Interface mutations in a minibinder against a cupin domain protein

The target is a cupin type-2 domain-containing protein from Pseudomonadota. Its binding site consists mainly of strands and flanking loops, which present aromatic and aliphatic side chains alongside charged ones.

Target sequence: MKKLAATALSLSLLAAEAHSETSPTLTVTQNGSQPSVKGPTDYFTGQVRVDAPFKGTGNARVSGATVTFEPGARTAWHTHPLGQTLIVTAGTGLVQEEGKPIKRIRPGDTVWIPPHVRHWHGATATTGMTHIAIAETLDGKVVDWMQQVSEQEYGKAADLE

Starting binder, 84 residues: MSKEELKAILKVLAFTYFQIKQEEDENGPDEELEKLKKEVHKAMRIVRKKLTLEETVEVYDKLADENAAFQVFLMFHGSELVDD

Co-folded model of the target and the binder:
Amino acid sequence: MKKLAATALSLSLLAAEAHSETSPTLTVTQNGSQPSVKGPTDYFTGQVRVDAPFKGTGNARVSGATVTFEPGARTAWHTHPLGQTLIVTAGTGLVQEEGKPIKRIRPGDTVWIPPHVRHWHGATATTGMTHIAIAETLDGKVVDWMQQVSEQEYGKAADLE
Amino acid sequence: MSKEELKAILKVLAFTYFQIKQEEDENGPDEELEKLKKEVHKAMRIVRKKLTLEETVEVYDKLADENAAFQVFLMFHGSELVDD
Repeated sequence: MKKLAATALSLSLLAAEAHSETSPTLTVTQNGSQPSVKGPTDYFTGQVRVDAPFKGTGNARVSGATVTFEPGARTAWHTHPLGQTLIVTAGTGLVQEEGKPIKRIRPGDTVWIPPHVRHWHGATATTGMTHIAIAETLDGKVVDWMQQVSEQEYGKAADLE
Repeated sequence: MSKEELKAILKVLAFTYFQIKQEEDENGPDEELEKLKKEVHKAMRIVRKKLTLEETVEVYDKLADENAAFQVFLMFHGSELVDD
């Protein structure tokens, strides 16, 4: 009788015994080792991929992921109870605070969105954009979503020149 | 019902809710799935009333540790899982 589950369990137990009896240690999650996830259509317009998610352990409340927007794609309007950091890694992006002009963001830029500031971000109409998003959880919540960004609102990016 | 039994039930319900949301993202809204989603969400709230917020979040964190797609889901939909 072949027990594939028993074989896998035996290997896991040996590794667990070597690790589980010691303090937590650093880990490396290799790029591409986790499946890509589609950005939810409830909260994105256009095509979005979410990759390389990460989160803290224990009492750490940080989480984030790499988010890639196709041209024209963007988030809905939203807030974060503890704010959000974006780090642009590729392409040309857009960010807008409610009531203020749209700003272009480029690789190497860091965006800080303070707590409860209503905003959106995404790619330009002609290029894709990738950023890392980092936020913190407060009472089980990371984000509060609002309405999608309309074509009219998004189209104001053409006036940035 | 013990805390461990409640946590096990919540885990199954949360995973079901997540799978319905993914199905709707892939294939669009479906009347039967929407009804099931509401029933699952209601059941989650019933179970959550018997747990602390810390215990609830612990269940979701364990699911996220086991499944990267659920971790991403939690980033976008987490408030739906803790709202009353």

Binder helix 4 initially lays V72, M75 and F76 against the strands, while helix 1 meets the target loop around P40. All structures and outcomes are computed, and none has been checked experimentally. Each mutant is built on and compared with the reference, the best design so far. Mutations always refer to the binder.

The binding prediction for V82T is no change. In helix 4, valine rests against target G140 and K141, whereas the similarly sized but more polar threonine only grazes them. Close packing here appears dispensable, and the starting design remains the reference.

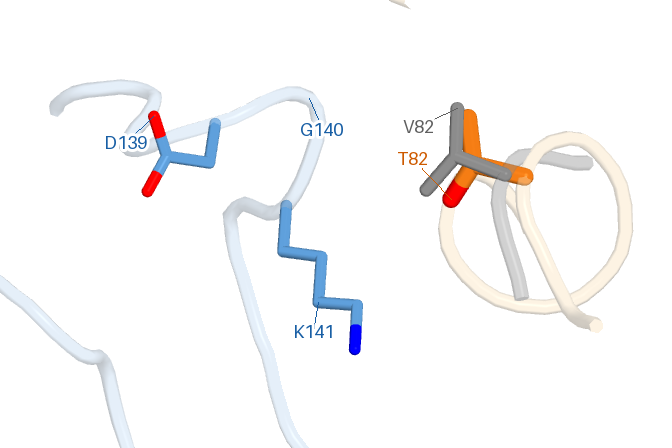
V82T near target D139, G140 and K141, with the old side chain gray, the new one orange and target residues blue. The close-ups each come from a single predicted structure, whose polar contacts are dashed; a bond that most other predictions lack is treated as absent in the text.

The D25N substitution enhances predicted affinity. Both residues contact target P40 and hydrogen-bond to target T41 from helix 1, but asparagine also bonds to the backbone of target K38. Its amide can donate a hydrogen bond where a carboxylate cannot, and removing a negative charge near target D42 may also help. This mutant becomes the reference.

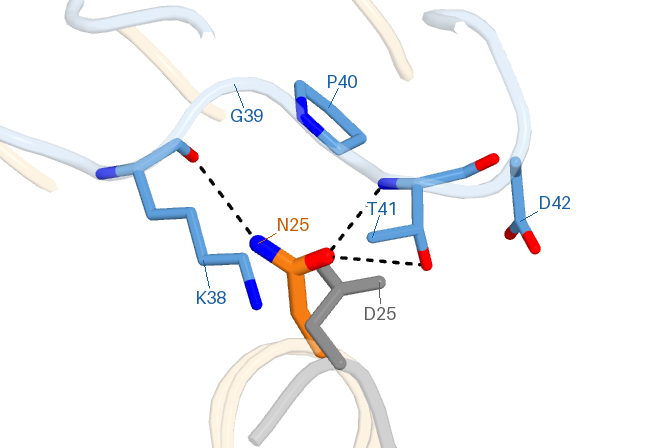
D25N beside the target segment from K38 to D42.

With F76I+H77Y installed, the binder is expected to bind about equally well. In helix 4, isoleucine keeps target P40, Y43 and W145 but no longer reaches target F44 and V50. Tyrosine adds a hydrogen bond to target D42, while binder N25 loses its bonds to target T41. These changes may offset each other, and neither mutation is kept.

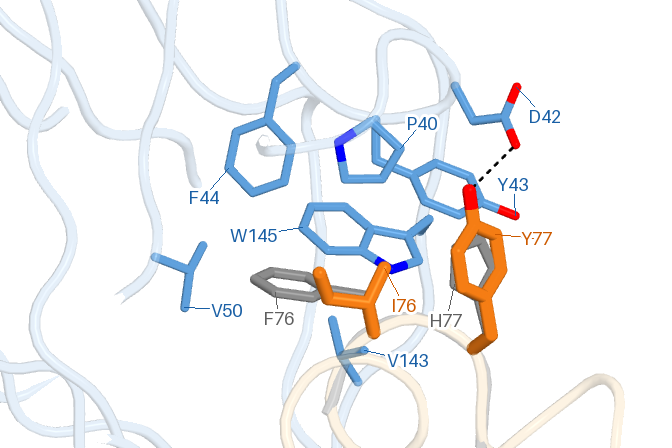
F76I+H77Y with target P40, D42, Y43, F44, V50 and W145.

N67S is predicted to leave binding unchanged. Neither side chain at this loop position makes a lasting target contact, and asparagine stays.

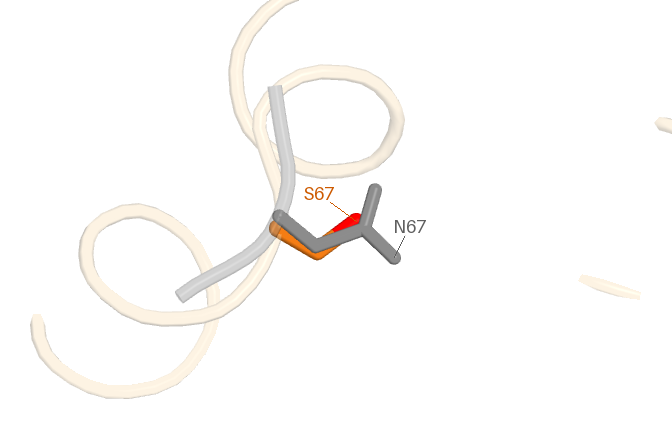
N67S, with no target residue close enough to draw.

The computed result for E80D is no change. The shorter acid gives up a hydrogen bond from helix 4 to target Y43, suggesting that this bond contributes little. The reference retains glutamate.

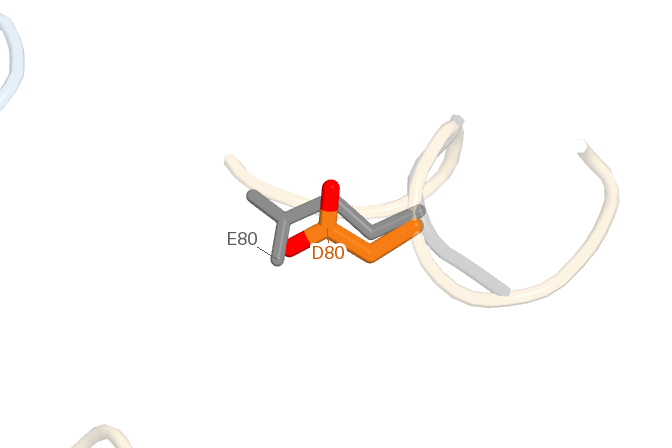
E80D, with the old binder overlaid on the new pose and no target residue within drawing range.

The Q71M substitution is neutral for modelled affinity and is set aside. Methionine preserves the packing of helix 4 against target P53, F54 and K55 but loses the hydrogen bond to the target F54 backbone. Nonpolar contact may compensate for that bond.

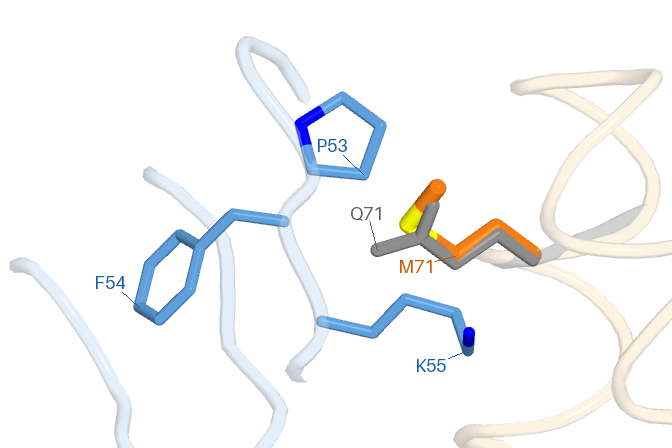
Q71M against target P53, F54 and K55, with the old binder overlaid on the new pose.

With A64L+V82A installed, the binder is predicted to be far inferior, and the pair is discarded. Leucine in helix 3 still touches target K55, but alanine at position 82 loses target G140 and K141. The pose shifts, separating binder L53 from target D139 and breaking hydrogen bonds to target T41 and W145. Added bulk at 64, lost bulk at 82, or both could be responsible.

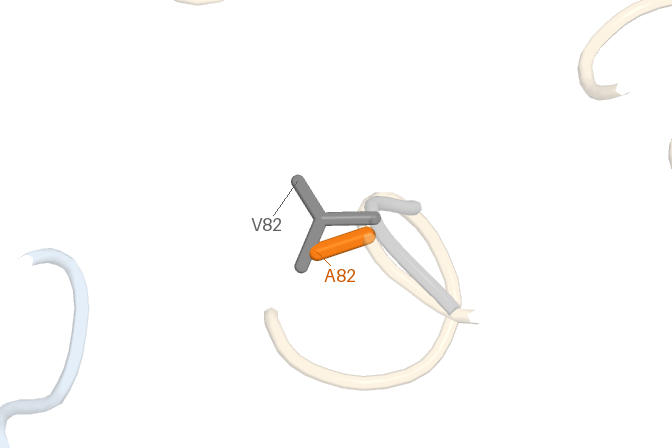
V82A, with the old binder overlaid on the new pose and no target residue near enough to show.

N25D+F76Y is expected to weaken binding. Aspartate forfeits the side-chain bond to the target K38 backbone. Tyrosine keeps most of the phenylalanine contacts but loses target Y43, and it brings a hydroxyl into largely nonpolar surroundings. Reversing the earlier gain could explain the result by itself, so the effect of tyrosine is unresolved. Neither mutation is kept.

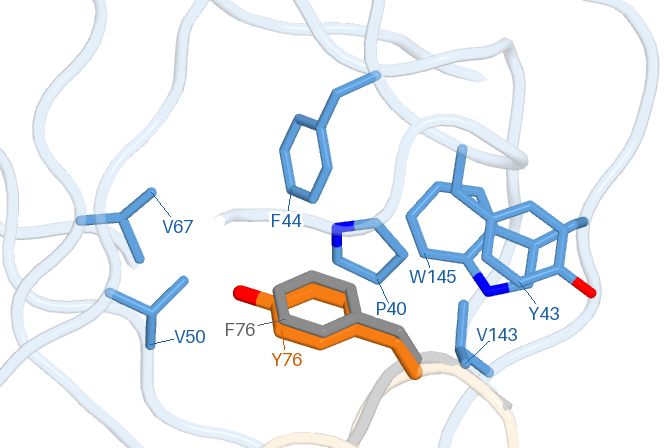
F76Y among target P40, Y43, F44, V50 and W145, with the old binder overlaid on the new pose.

The binding prediction for A68V+F76A is a loss. Valine extends the helix 4 contact with target Q34 to target P35 and P53. Alanine at 76 keeps the backbone hydrogen bond to target W145 but surrenders all the ring's packing, and binder Q71 parts from target F54. The vacated hydrophobic patch is the likelier cause, although the mutations are not separated. The reference stands.

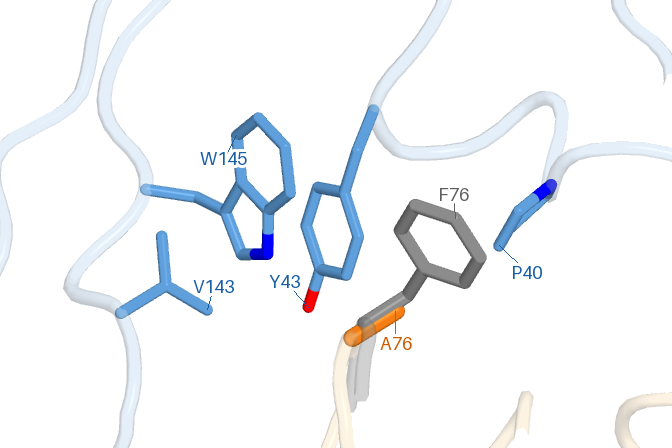
F76A with target P40, Y43, V143 and W145, with the old binder overlaid on the new pose.

The G78S+S79P substitutions enhance computed affinity. In helix 4, glycine only brushes target G140, whereas serine lies against target K141 and hydrogen-bonds to the target V142 backbone. Proline maintains the contact with target K141 and adds target V143. A closer fit to this loop plausibly outweighs the new proximity of two acids, binder E80 and target D42. Both mutations join D25N in the reference.

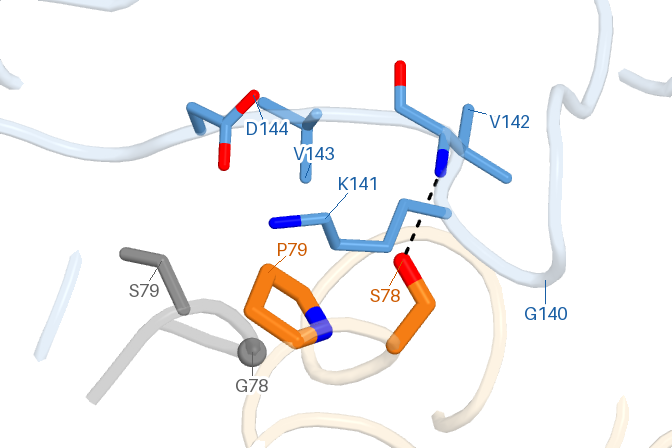
G78S+S79P along the target segment from G140 to D144.

With D30E installed, the binder is modelled as equivalent. Neither acid engages the target steadily from this loop, and the mutation is not carried forward.

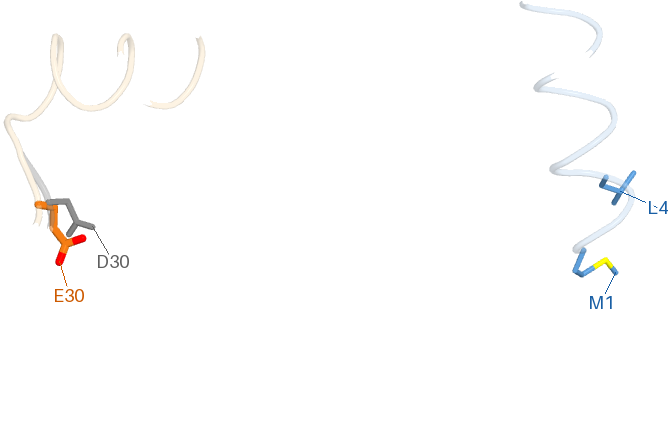
D30E with target M1 and L4.

Q19V+S78D is predicted to weaken binding greatly. Valine gives helix 1 a contact with target T7 that glutamine lacks. Aspartate loses serine's interactions with target K141 and V142 and only skims target Y43, while binder H77 moves from target P40 and Y43 to target K141. A carboxylate cannot replace a hydroxyl as a hydrogen-bond donor, which may explain the disruption, though Q19V could contribute. Both are dropped.

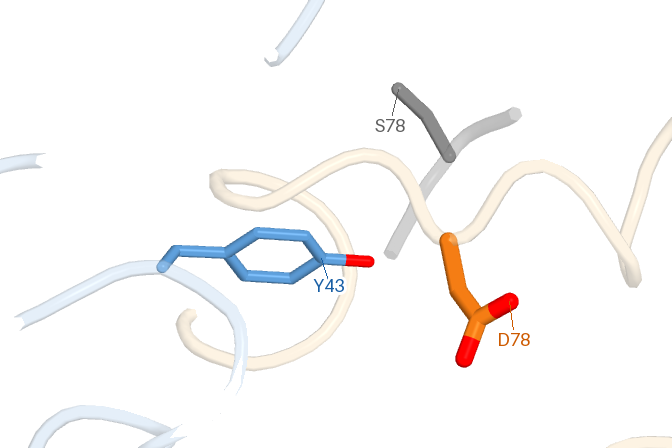
S78D near target Y43, with the old binder overlaid on the new pose.

The computed result for Q71M+P79S is no change, so the reference holds. Methionine again loses the bond to the target F54 backbone. Serine trades proline's packing for hydrogen bonds to target D144 and the target V143 backbone. Because Q71M alone is neutral in the earlier background, proline appears replaceable when binder S78 is present.

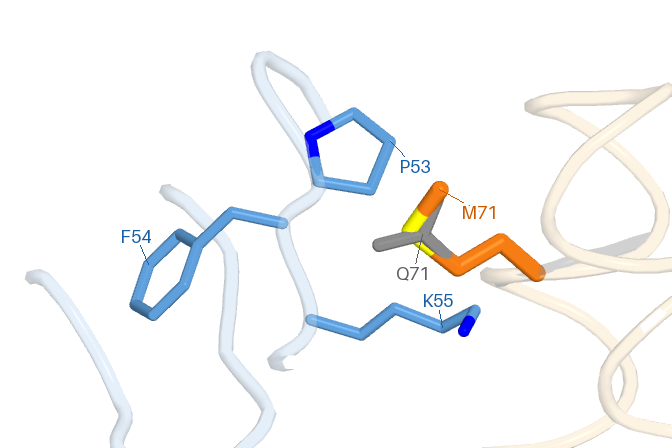
Q71M beside target P53, F54 and K55.

The E32D substitution is neutral for predicted affinity and is not adopted. It shortens a helix 2 side chain while preserving its charge, with no persistent target contact before or after.

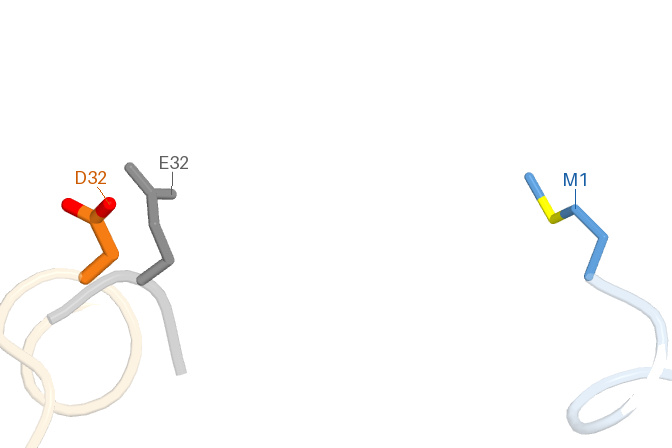
E32D with target M1.

With A64L+E66Q installed, the binder is expected to be inferior, and the reference is unchanged. In helix 3, leucine retains target K55, while position 66 exchanges glancing contact with target A15 and A16 for packing against target E17. Binder N25, E26 and P79 lose their packing against target P40, K38 and K141, respectively. Both mutants containing A64L fare worse, which casts suspicion on bulk at 64 without isolating it.

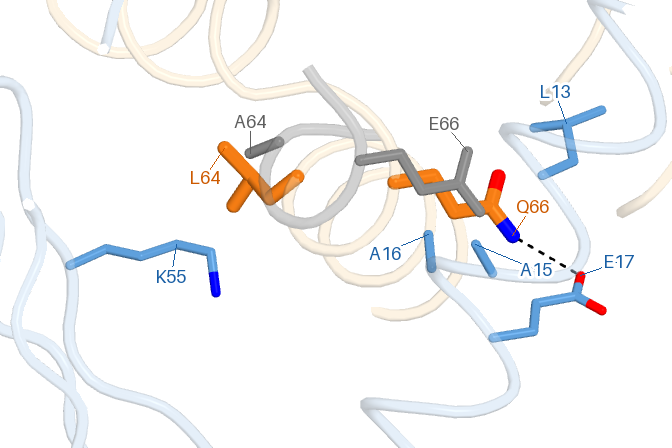
A64L+E66Q with target L13, A15, A16, E17 and K55.

F15M+L63F is predicted to leave binding unchanged and is not retained. Methionine in helix 1 loses a marginal contact with target S12, and position 63 in helix 3 has no stable contact with either side chain. Target K141 loses its packing with binder P79 and its salt bridge to binder D83, apparently at little cost.

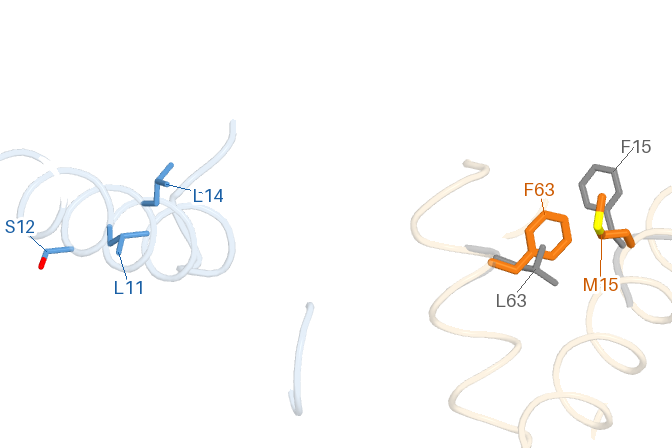
F15M+L63F with target L11, S12 and L14.

The best design carries D25N+G78S+S79P. It is predicted to bind far better than the starting design, and its interface is modelled with confidence.

Final sequence: MSKEELKAILKVLAFTYFQIKQEENENGPDEELEKLKKEVHKAMRIVRKKLTLEETVEVYDKLADENAAFQVFLMFHSPELVDD

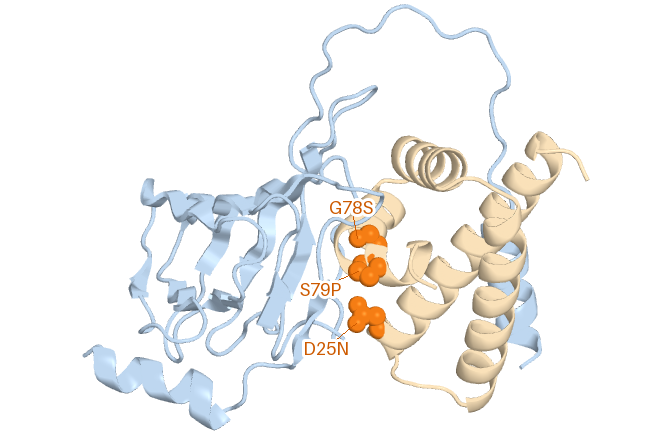
The final complex, with the target pale blue, the binder pale orange and the side chains changed by D25N+G78S+S79P as orange spheres.

The predictions favor a binder that combines a hydrophobic center with neutral hydrogen bonds to the backbone of two target loops. Binder V72, M75 and F76 form the center, with F76 covering target P40, F44, V50 and W145. Position 76 appears to need a substantial nonpolar side chain, and isoleucine is tolerated alongside H77Y. At the loops, the preferred residues are asparagine at 25, facing target K38 and T41, and serine at 78, facing target V142, with proline or serine at 79. Glutamine and methionine both suit position 71. Salt bridges from binder K21 and D65 to target D42 and K55 are present but untested.

The predictions argue against aspartate at 25 and, less certainly because they occur only in paired mutations, against aspartate at 78, alanine at 76 or 82, and leucine at 64. Conservative changes at binder positions 30, 32, 67, 80 and 82 offer no computed benefit.